Biochemist: The target is a thioredoxin from Nitrospirota: MAGDALKATDATWDEDVMKASELVMVDFWAVWCGPCQMVAPIVDELATEYAGKVKVRKLNTDENPEIAGRYQVMSIPTILFFKNGQAVERLVGARPKRQFKEIIDSLLAQHSGAA

The starting binder is an antibody Fv: VH: EVQLVESGGGLVQPGGSLRLSCAASGFTFSSFWMNWVRQAPGKGLEWVGEIQNKIHDYTTHYAESVKGRFTISRDDSKNSLYLQMNSLKTEDTAVYYCARASPGISVGLNKELSLAPWGQGTTVTVSS VL: DIVMTQTPLSLSVTPGQPASISCKSSQSLLFAGGFNFLNWVLQKPGQSPQRLIYEASNRASGVPDRFSGSGSGTDFTLKISRVEAEDVGVYYCMQDLELYTFGQGTKLEIK

A model of the two together, with the target as the first chain:
């Protein structure tokens, strides 16, 4: 319950992702996907740890075929990152939490406008 | 350009203490995780420890060989990384490098992220 | 800690000939059937280390294609198809699945 990433759906996509001003991380998953089950708790932890900096959502690909099709999600787990409604990074396959943290921090540093 | 410069090495007796510094420039230091790696004379590389950024409350992790004796800290306002070494042993004799963490995979904007530059190192000698 | 073991610890190679370095880990570096968290790093004489290979088989930017990495799980190999004078140095495998651990290093020299 606490720390669970919120769902995104075909119906809520515009509000969850397209209108967001912060970096958005979306986990594409399905019930039958074993590796997705290993990633799910990691995504929940990241949602808590990055609260206020990254919007974290989960999208069930079986229940939301419009968005899964739009972004050509052909295998799962797939993590997509969005900035200003545009996909800026795609990670395919399960990865350890430590690697997600390093990737997110790198994406946030690129968006800080330091240069 | 990205630069890392270590300092503070020297000669110290067993049981002594020493503090190393690493000055960073050319990148947004506060956003990156930082590491210390060492190399004993004529030996290979050994990871010493890491410190994460403010998002992760500056969490640290250490190699078992230094845990409890070494402390990593950082000052983001000074773009500086530190290694406090206490209860030094002769086996701590090494060149100490600081290094910036980068993901080990290709990510969006480039097929390969640049590995963090490593500094040129600072020499610590622990000897009686 | 994950222990990394390299063989051989020293190589002496005639220019133009191939070289091969083995790296074994005490635990599988393959996460959830996905990627192997194994890197190869080169330290040339008098220089700081530089990354050659990441995720077991991907060449870092600027690395010549005569370098190749292979393997999965606990067994990995770095190959240099044709050794050149500039390839001298110490080669390390390094795992980055759980923090970082280096192998002992393999010193490559030209005969």
């Amino acid at each position: 319950m606490a720390g669970d990433a919120l769902k995104a759906t075909d119906a809520t996509w515009d509000e969850d992702v397209m209108k967001a001003s912060e970096l958005v991380m979306v986990d594409f998953w399905a019930v039958w996907c074993g590796p997705c089950q290993m990633v799910a708790p990691i995504v929940d932890e990241l949602a808590t740890e990055y609260a206020g900096k990254v919007k974290v959502r989960k999208l069930n690909t079986d229940e939301n075929p419009e968005i899964a099709g739009r972004y050509q999600v052909m295998s799962i787990p797939t993590i997509l990152f969005f900035k200003n409604g545009q996909a800026v990074e795609r990670l395919v396959g399960a990865r350890p939490k430590r690697q997600f943290k390093e990737i997110i921090d790198s994406l946030l540093a690129q968006h800080s406008g330091a240069a | 350009e990205v630069q890392l410069v270590e300092s503070g090495g020297g000669l110290v007796q067993p049981g002594g203490s020493l503090r190393l510094s690493c000055a960073a420039s050319g990148f947004t230091f506060s956003s990156f995780w930082m590491n210390w790696v060492r190399q004993a004379p004529g030996k290979g590389l050994e990871w010493v420890g890491e410190i994460q950024n403010k998002i992760h409350d500056y969490t640290t992790h250490y190699a078992e060989s230094v845990k409890g004796r070494f402390t990593i800290s950082r000052d983001d306002s000074k773009n500086s990384l530190y290694l406090q070494m206490n209860s030094l042993k002769t086996e701590d004799t090494a060149v100490y490098y600081c290094a910036r963490a980068s993901p080990g995979i290709s990510v969006g904007l480039n097929k390969e992220l640049s590995l963090a530059p490593w500094g040129q190192g600072t020499t610590v000698t622990v000897s009686s | 800690d994950i222990v990394m073991t390299q063989t051989p610890l020293s190589l002496s190679v005639t220019p133009g000939q191939p070289a091969s370095i083995s790296c074994k880990s005490s635990q599988s570096l393959l996460f959830a059937g996905g990627f192997n968290f194994l890197n190869w790093v080169l330290q040339k004489p008098g220089q700081s280390p530089q990354r050659l290979i990441y995720e077991a088989s991907n060449r870092a930017s600027g690395v010549p294609d005569r370098f190749s990495g292979s393997g999965s799980g606990t067994d990995f190999t770095l190959k240099i198809s044709r050794v050149e004078a500039e390839d001298v140095g110490v080669y390390y495998c390094m795992q980055d699945l759980e923090l970082y651990t280096f192998g002992q290093g393999t010193k490559l020299e030209i005969k």

Where do they meet?

Structural biologist: Along the target's helix from Arg98 to Ala109, and the neighbouring strand and loop from Glu89 to Pro96. Binder residues carry HC or LC, for heavy or light chain, and are numbered sequentially along each; all others are the target's. The structures and binding effects, however believable, are computed rather than measured.

Biochemist: The first round is HC Gly108→Tyr, at a glycine whose backbone hydrogen-bonds to Glu89. Does it help, hurt or neither?

Structural biologist: It is predicted to be neutral, so the start remains the parent sequence, the best so far. The tyrosine lies against Arg90 while HC Ser106 takes over bonding to Glu89, perhaps an even trade.

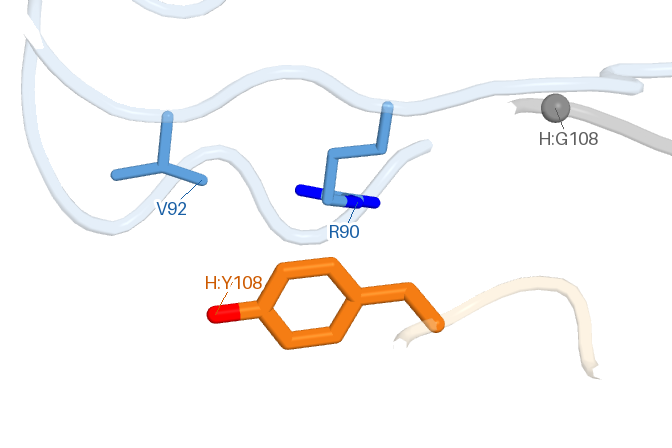
HC Gly108→Tyr, with the old residue gray, the new one orange, and target Arg90 and Val92 blue. Only one of the repeated predictions is pictured each time, with dashes for its possible hydrogen bonds; a bond that most other predictions lack is treated as absent in the text.

Biochemist: HC Gln52 hydrogen-bonds to Lys101, HC Gly108 to Glu89, and LC Glu55 forms a salt bridge with Arg95. If I order HC Gln52→Val/HC Gly108→His/LC Glu55→Asp, should I expect better or worse binding?

Structural biologist: Far worse, by prediction. No reliable pose emerges. Valine cannot make glutamine's hydrogen bond and aspartate may fall short of Arg95, but the edits' effects cannot be separated.

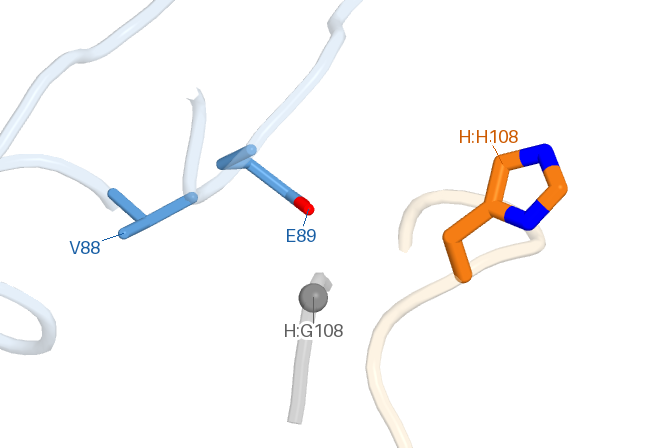
HC Gly108→His, overlaid on the parent's pose beside Val88 and Glu89.

Biochemist: HC Ile55 rests on Tyr50 and Lys53, LC Phe37 on Pro96 and Gln99, and LC Tyr100 hydrogen-bonds to Glu102. Good or bad: HC Ile55→Val/LC Phe37→Tyr/LC Tyr100→Arg?

Structural biologist: Very bad for predicted binding. The binder cannot be placed with confidence, so there are no contacts to explain why.

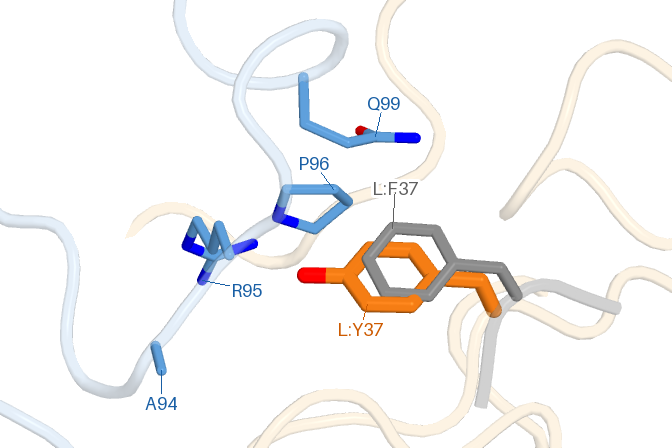
LC Phe37→Tyr with Ala94, Arg95, Pro96 and Gln99.

Biochemist: HC Phe32 grazes Ala109, HC Ser102 grazes Glu102, and LC Leu97 sits against Pro96. After HC Phe32→Tyr/HC Ser102→Thr/LC Leu97→Arg, does the binder attach better?

Structural biologist: No, it is predicted to attach far less well, with no dependable pose. A charged arginine may suit nonpolar Pro96 poorly, though that edit is not isolated.

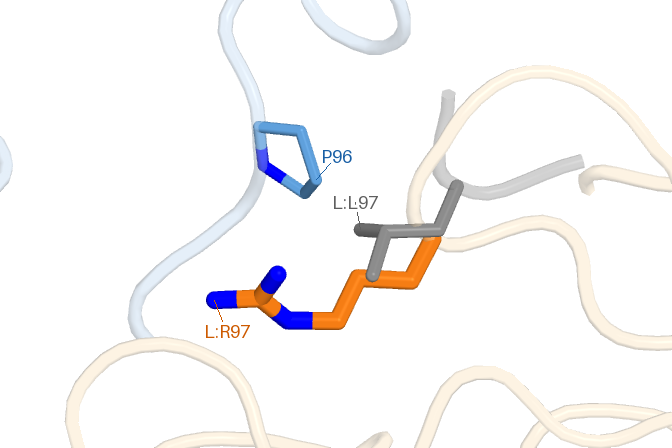
LC Leu97→Arg beside Pro96.

Biochemist: HC Asn53 hydrogen-bonds to Asp105, HC Gly108 to Glu89, and LC Phe35 covers Val92 and Arg95. With HC Asn53→Pro/HC Gly108→Ser/LC Phe35→Asp, would binding strengthen?

Structural biologist: Yes, modelled binding strengthens, and this becomes the parent sequence. The serine bonds to Glu89, while the proline and aspartate only skim the old partners. Elsewhere, HC Phe32 meets Ser106 and LC Asp96 gains a backbone hydrogen bond to Gln99, although Glu102 loses its bond to LC Tyr100 and has the like-charged HC Glu50 nearby. The gain may come from the interface resettling; no single edit can be credited.

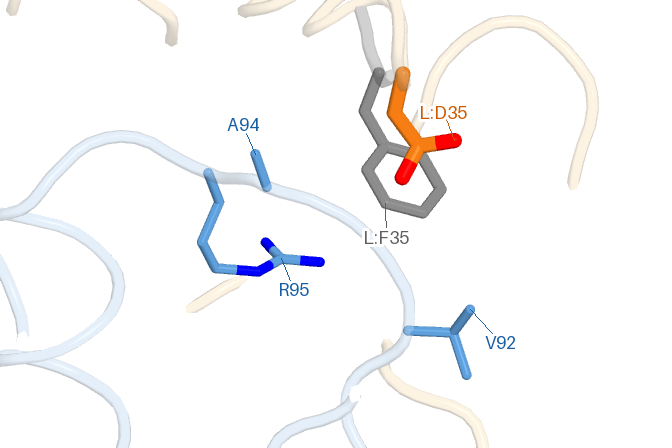
LC Phe35→Asp with Val92, Ala94 and Arg95.

Biochemist: HC Ile55 contacts Tyr50 and Lys53, HC His56 bonds to Tyr50 and Asp105 while touching Lys101, and LC Asp35 skims Val92 and Arg95. How do you rate HC Ile55→Val/HC His56→Lys/LC Asp35→Phe?

Structural biologist: It hurts predicted binding badly. The valine makes a backbone bond to Lys53, the phenylalanine meets Arg95, and the lysine pairs with Glu49 but lies near Lys101. The pose shifts, and HC Ser31 and HC Phe32 lose their helix contacts. Charge repulsion and the loss of histidine's hydrogen bonds may contribute.

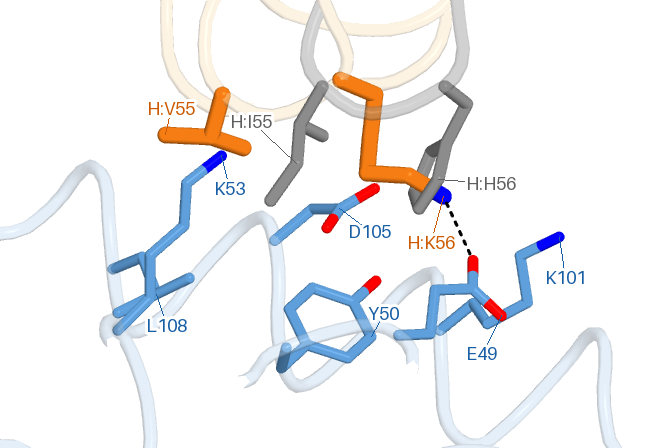
HC His56→Lys/HC Ile55→Val with Glu49, Tyr50, Lys53, Lys101 and Asp105.

Biochemist: HC Ala101 only just reaches Glu102. Would an HC Ala101→Leu variant bind better or worse?

Structural biologist: Far better, by prediction, and it becomes the parent sequence. The leucine still hardly contacts Glu102, so direct contact does not explain the gain. However, HC Ile105 now meets Glu89, HC Leu109 meets Val88, and HC Glu50 is no longer close to Glu102. The larger side chain may brace the third HC loop in a shape that fits the strand.

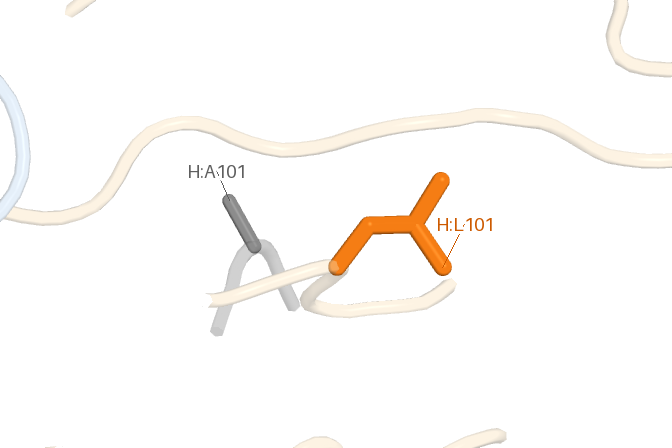
HC Ala101→Leu, with no target residue near enough to be drawn.

Biochemist: HC His56 nestles among Tyr50, Lys101 and Asp105, hydrogen-bonding to the tyrosine and aspartate. Is HC His56→Leu good or bad?

Structural biologist: Very bad in the prediction, which yields no trustworthy pose. Leucine offers bulk without side-chain hydrogen bonds, suggesting that this spot needs histidine's polar ring.

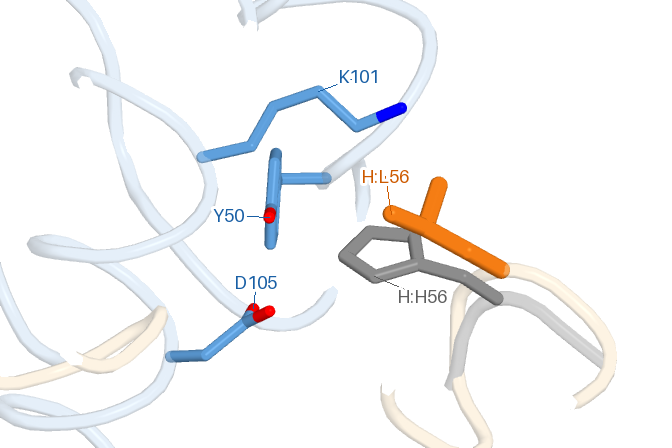
HC His56→Leu, overlaid on the parent's pose with Tyr50, Lys101 and Asp105.

Biochemist: HC Leu113 lies against Glu89, Ser106 and Leu107. Does the binder attach better after HC Leu113→Phe?

Structural biologist: No, it is expected to attach about as before, so the parent sequence stays. The ring contacts Ile103 and Ser106, apparently exchanging one hydrophobic contact for another.

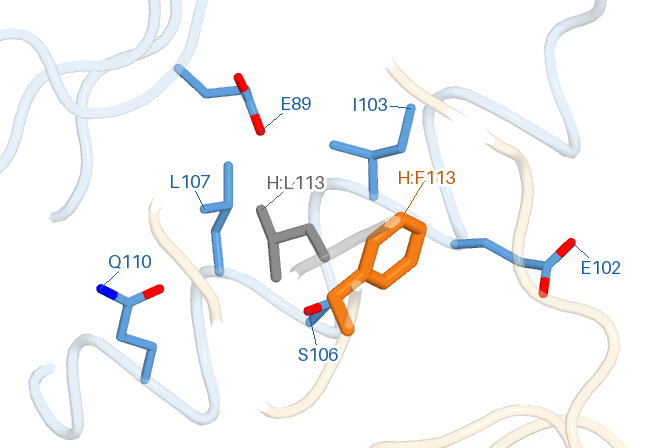
HC Leu113→Phe with Glu89, Ile103, Ser106 and Leu107.

Biochemist: HC Trp33 spans Arg98, Lys101 and Glu102 and bonds to Asp105. LC Phe37 covers Arg95, Pro96 and Gln99, and LC Leu99 brushes Arg98. Would HC Trp33→Ala/LC Phe37→Tyr/LC Leu99→Thr strengthen binding?

Structural biologist: No, computed binding weakens sharply. The tyrosine bonds to Ala94's backbone and the threonine still brushes Arg98, but the alanine keeps only a faint contact with Glu102. LC Asp96 also loses its bond to Gln99. Removing the broad tryptophan ring is a likely cause, though three edits change together.

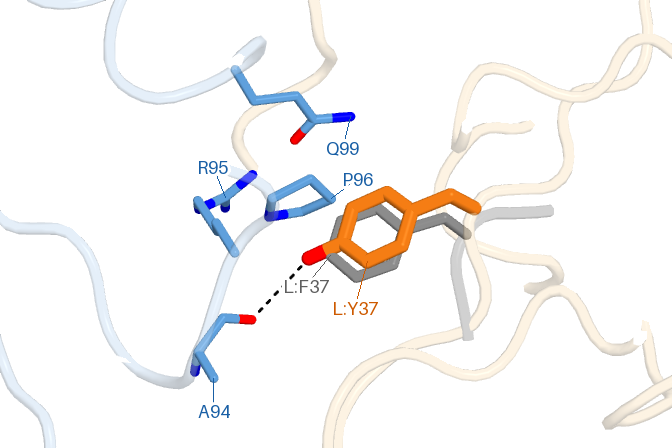
LC Phe37→Tyr beside Ala94, Arg95, Pro96 and Gln99.

Biochemist: HC Leu109 lines Ala87, Val88 and Glu89, with a backbone bond to the last. Does HC Leu109→Trp help or hurt?

Structural biologist: It is neutral in the prediction and is not kept. Tryptophan retains Ala87 and Val88, but the loop loses several contacts with Glu89 and that of HC Ile105 with Ile103. Its larger surface may offset those losses.

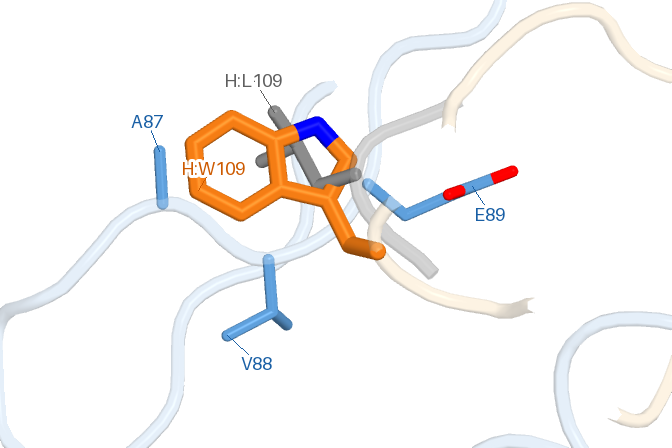
HC Leu109→Trp with Ala87, Val88 and Glu89.

Biochemist: What about ordering HC Trp33→Gln, replacing the ring that lies across Arg98, Lys101 and Glu102 and bonds to Asp105? Better or worse?

Structural biologist: Worse; predicted binding drops steeply. Glutamine touches and hydrogen-bonds to Glu102 but loses the other partners. Like alanine, it probably cannot replace a flat ring covering the helix's long side chains.

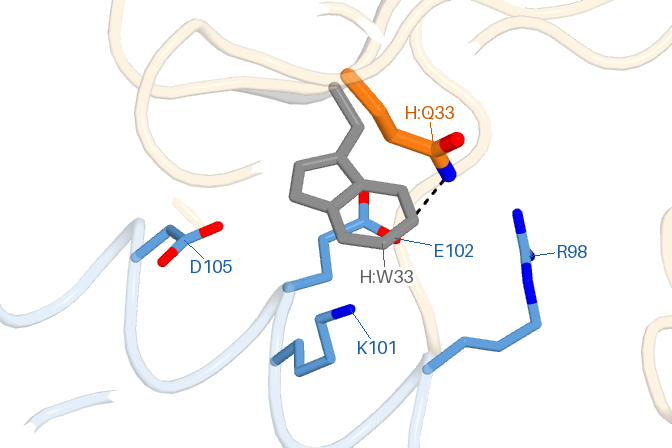
HC Trp33→Gln with Arg98, Lys101, Glu102 and Asp105.

Biochemist: HC Ile105 sits against Glu89, Leu91 and Ile103, LC Ala32 against Met38, and LC Asp96 has its backbone bond to Gln99. Good or bad: HC Ile105→Leu/LC Ala32→Val/LC Asp96→Glu?

Structural biologist: Bad for modelled binding. The leucine trades Glu89 for Arg95, the valine adds Pro35, and the glutamate keeps the backbone bond, while HC Thr28 leaves Ala109. These conservative edits may disturb a close fit, but the contacts identify no culprit.

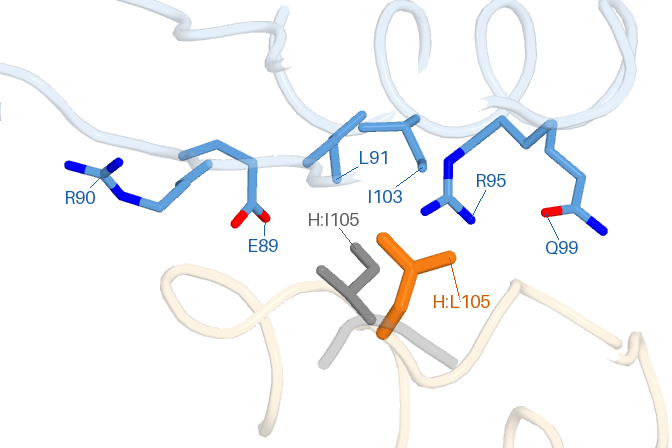
HC Ile105→Leu with Glu89, Leu91, Arg95 and Ile103.

Biochemist: HC Pro103 contacts Gln99, Glu102 and Ile103; HC Ile105 contacts Glu89, Leu91 and Ile103; HC Ser108 bonds to Glu89. Does HC Pro103→Leu/HC Ile105→Leu/HC Ser108→Arg attach better?

Structural biologist: No, less well, as predicted here. HC Leu103 keeps Gln99 and Ile103, but HC Leu105 merely grazes Arg95, and the arginine scarcely reaches Glu89. Losing rigid proline and beta-branched isoleucine may loosen the loop's fit over the hydrophobic patch.

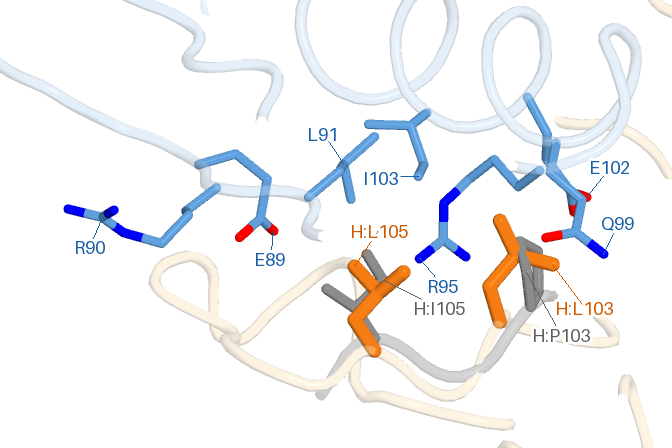
HC Pro103→Leu/HC Ile105→Leu with Glu89, Leu91, Arg95, Gln99 and Ile103.

Biochemist: HC Leu113 rests on Glu89, Ser106 and Leu107, LC Asp96 bonds to Gln99, and LC Leu99 brushes Arg98. Would binding get stronger with HC Leu113→Ile/LC Asp96→Thr/LC Leu99→Val?

Structural biologist: No, it is predicted to weaken. Both LC positions keep their contacts, whereas the isoleucine only skims Ser106 and Gln110. Lost packing there may contribute, since phenylalanine stays against the helix and is tolerated.

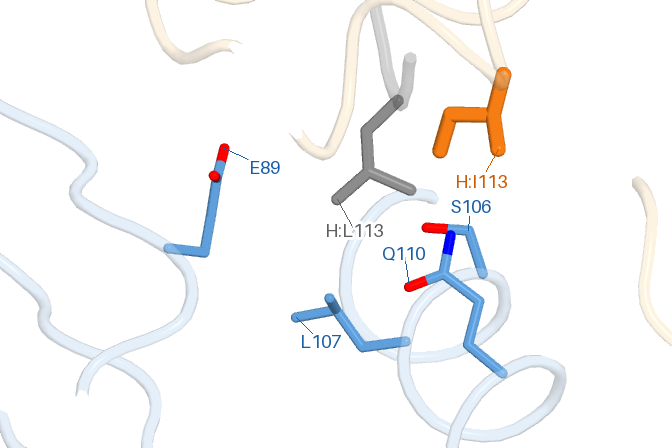
HC Leu113→Ile with Glu89, Ser106, Leu107 and Gln110.

Biochemist: HC Val107 grazes Arg90, HC Ser108 bonds to Glu89, and LC Leu99 brushes Arg98. Rate HC Val107→Gly/HC Ser108→Gly/LC Leu99→Pro.

Structural biologist: Neutral by prediction, leaving the parent sequence unchanged. The serine's bond goes, but HC Gly107 makes a backbone bond to Arg90, and Arg98 gains packing from the proline and a hydrogen bond from LC Tyr100. These changes plausibly cancel.

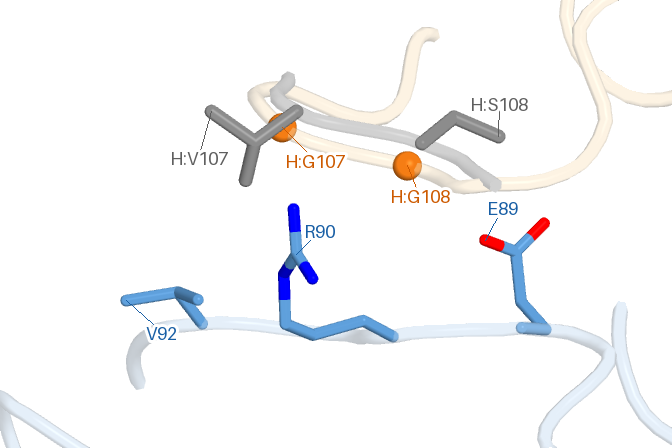
HC Val107→Gly/HC Ser108→Gly with Glu89, Arg90 and Val92.

Biochemist: HC Glu50 forms a salt bridge with Arg98. Would HC Glu50→Lys bind better or worse than the parent sequence?

Structural biologist: Far worse, in the prediction. The pose shifts, the lysine bonds to Gln72 and Gly69's backbone, and the first HC loop loses Ser106 and Ala109. Reversing the charge probably turns attraction to Arg98 into repulsion.

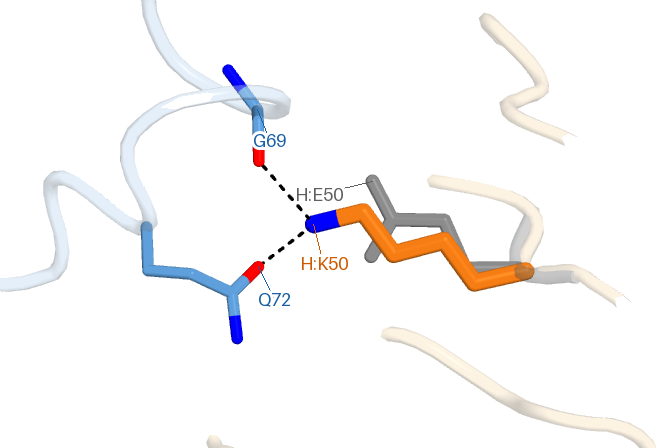
HC Glu50→Lys with Gly69 and Gln72.

Biochemist: Which design is best overall?

Structural biologist: The one carrying HC Asn53→Pro/HC Ala101→Leu/HC Gly108→Ser/LC Phe35→Asp, predicted to bind far better than the start, with a confidently modelled interface: VH: EVQLVESGGGLVQPGGSLRLSCAASGFTFSSFWMNWVRQAPGKGLEWVGEIQPKIHDYTTHYAESVKGRFTISRDDSKNSLYLQMNSLKTEDTAVYYCARLSPGISVSLNKELSLAPWGQGTTVTVSS VL: DIVMTQTPLSLSVTPGQPASISCKSSQSLLFAGGDNFLNWVLQKPGQSPQRLIYEASNRASGVPDRFSGSGSGTDFTLKISRVEAEDVGVYYCMQDLELYTFGQGTKLEIK

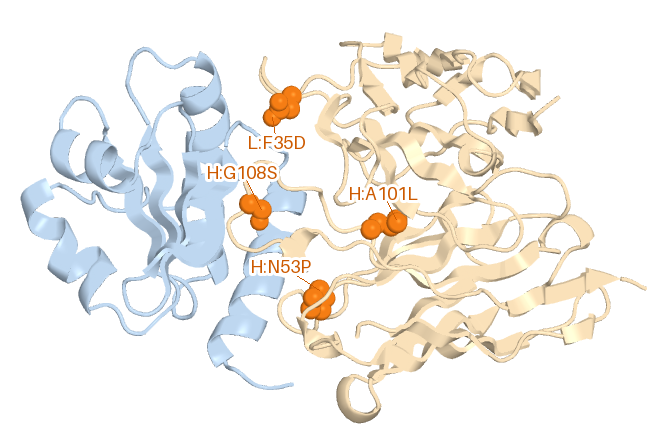
The final complex, with the target pale blue, the binder pale orange, and side chains differing from the start as orange spheres.

Biochemist: What does this target want from a binder?

Structural biologist: On the charged helix, the predictions favor rings that both pack and hydrogen-bond, HC Trp33 and HC His56, plus an acid, HC Glu50, facing Arg98. Single edits support each, as well as the bulk of HC Leu101, which seems to act through loop shape.

Less certainly, they favor HC Pro103 and HC Ile105 over the hydrophobic patch of Leu91 and Ile103. Leucine or a larger aromatic serves at HC positions 109 and 113, and HC position 108 tolerates some variety. LC Phe31, LC Phe37 and LC Glu55 hold the Arg95–Pro96 loop, though none is tested alone.

The predictions argue against shrinking HC Trp33, making HC His56 nonpolar, placing positive charge opposite Arg98, or assuming that conservative edits are harmless.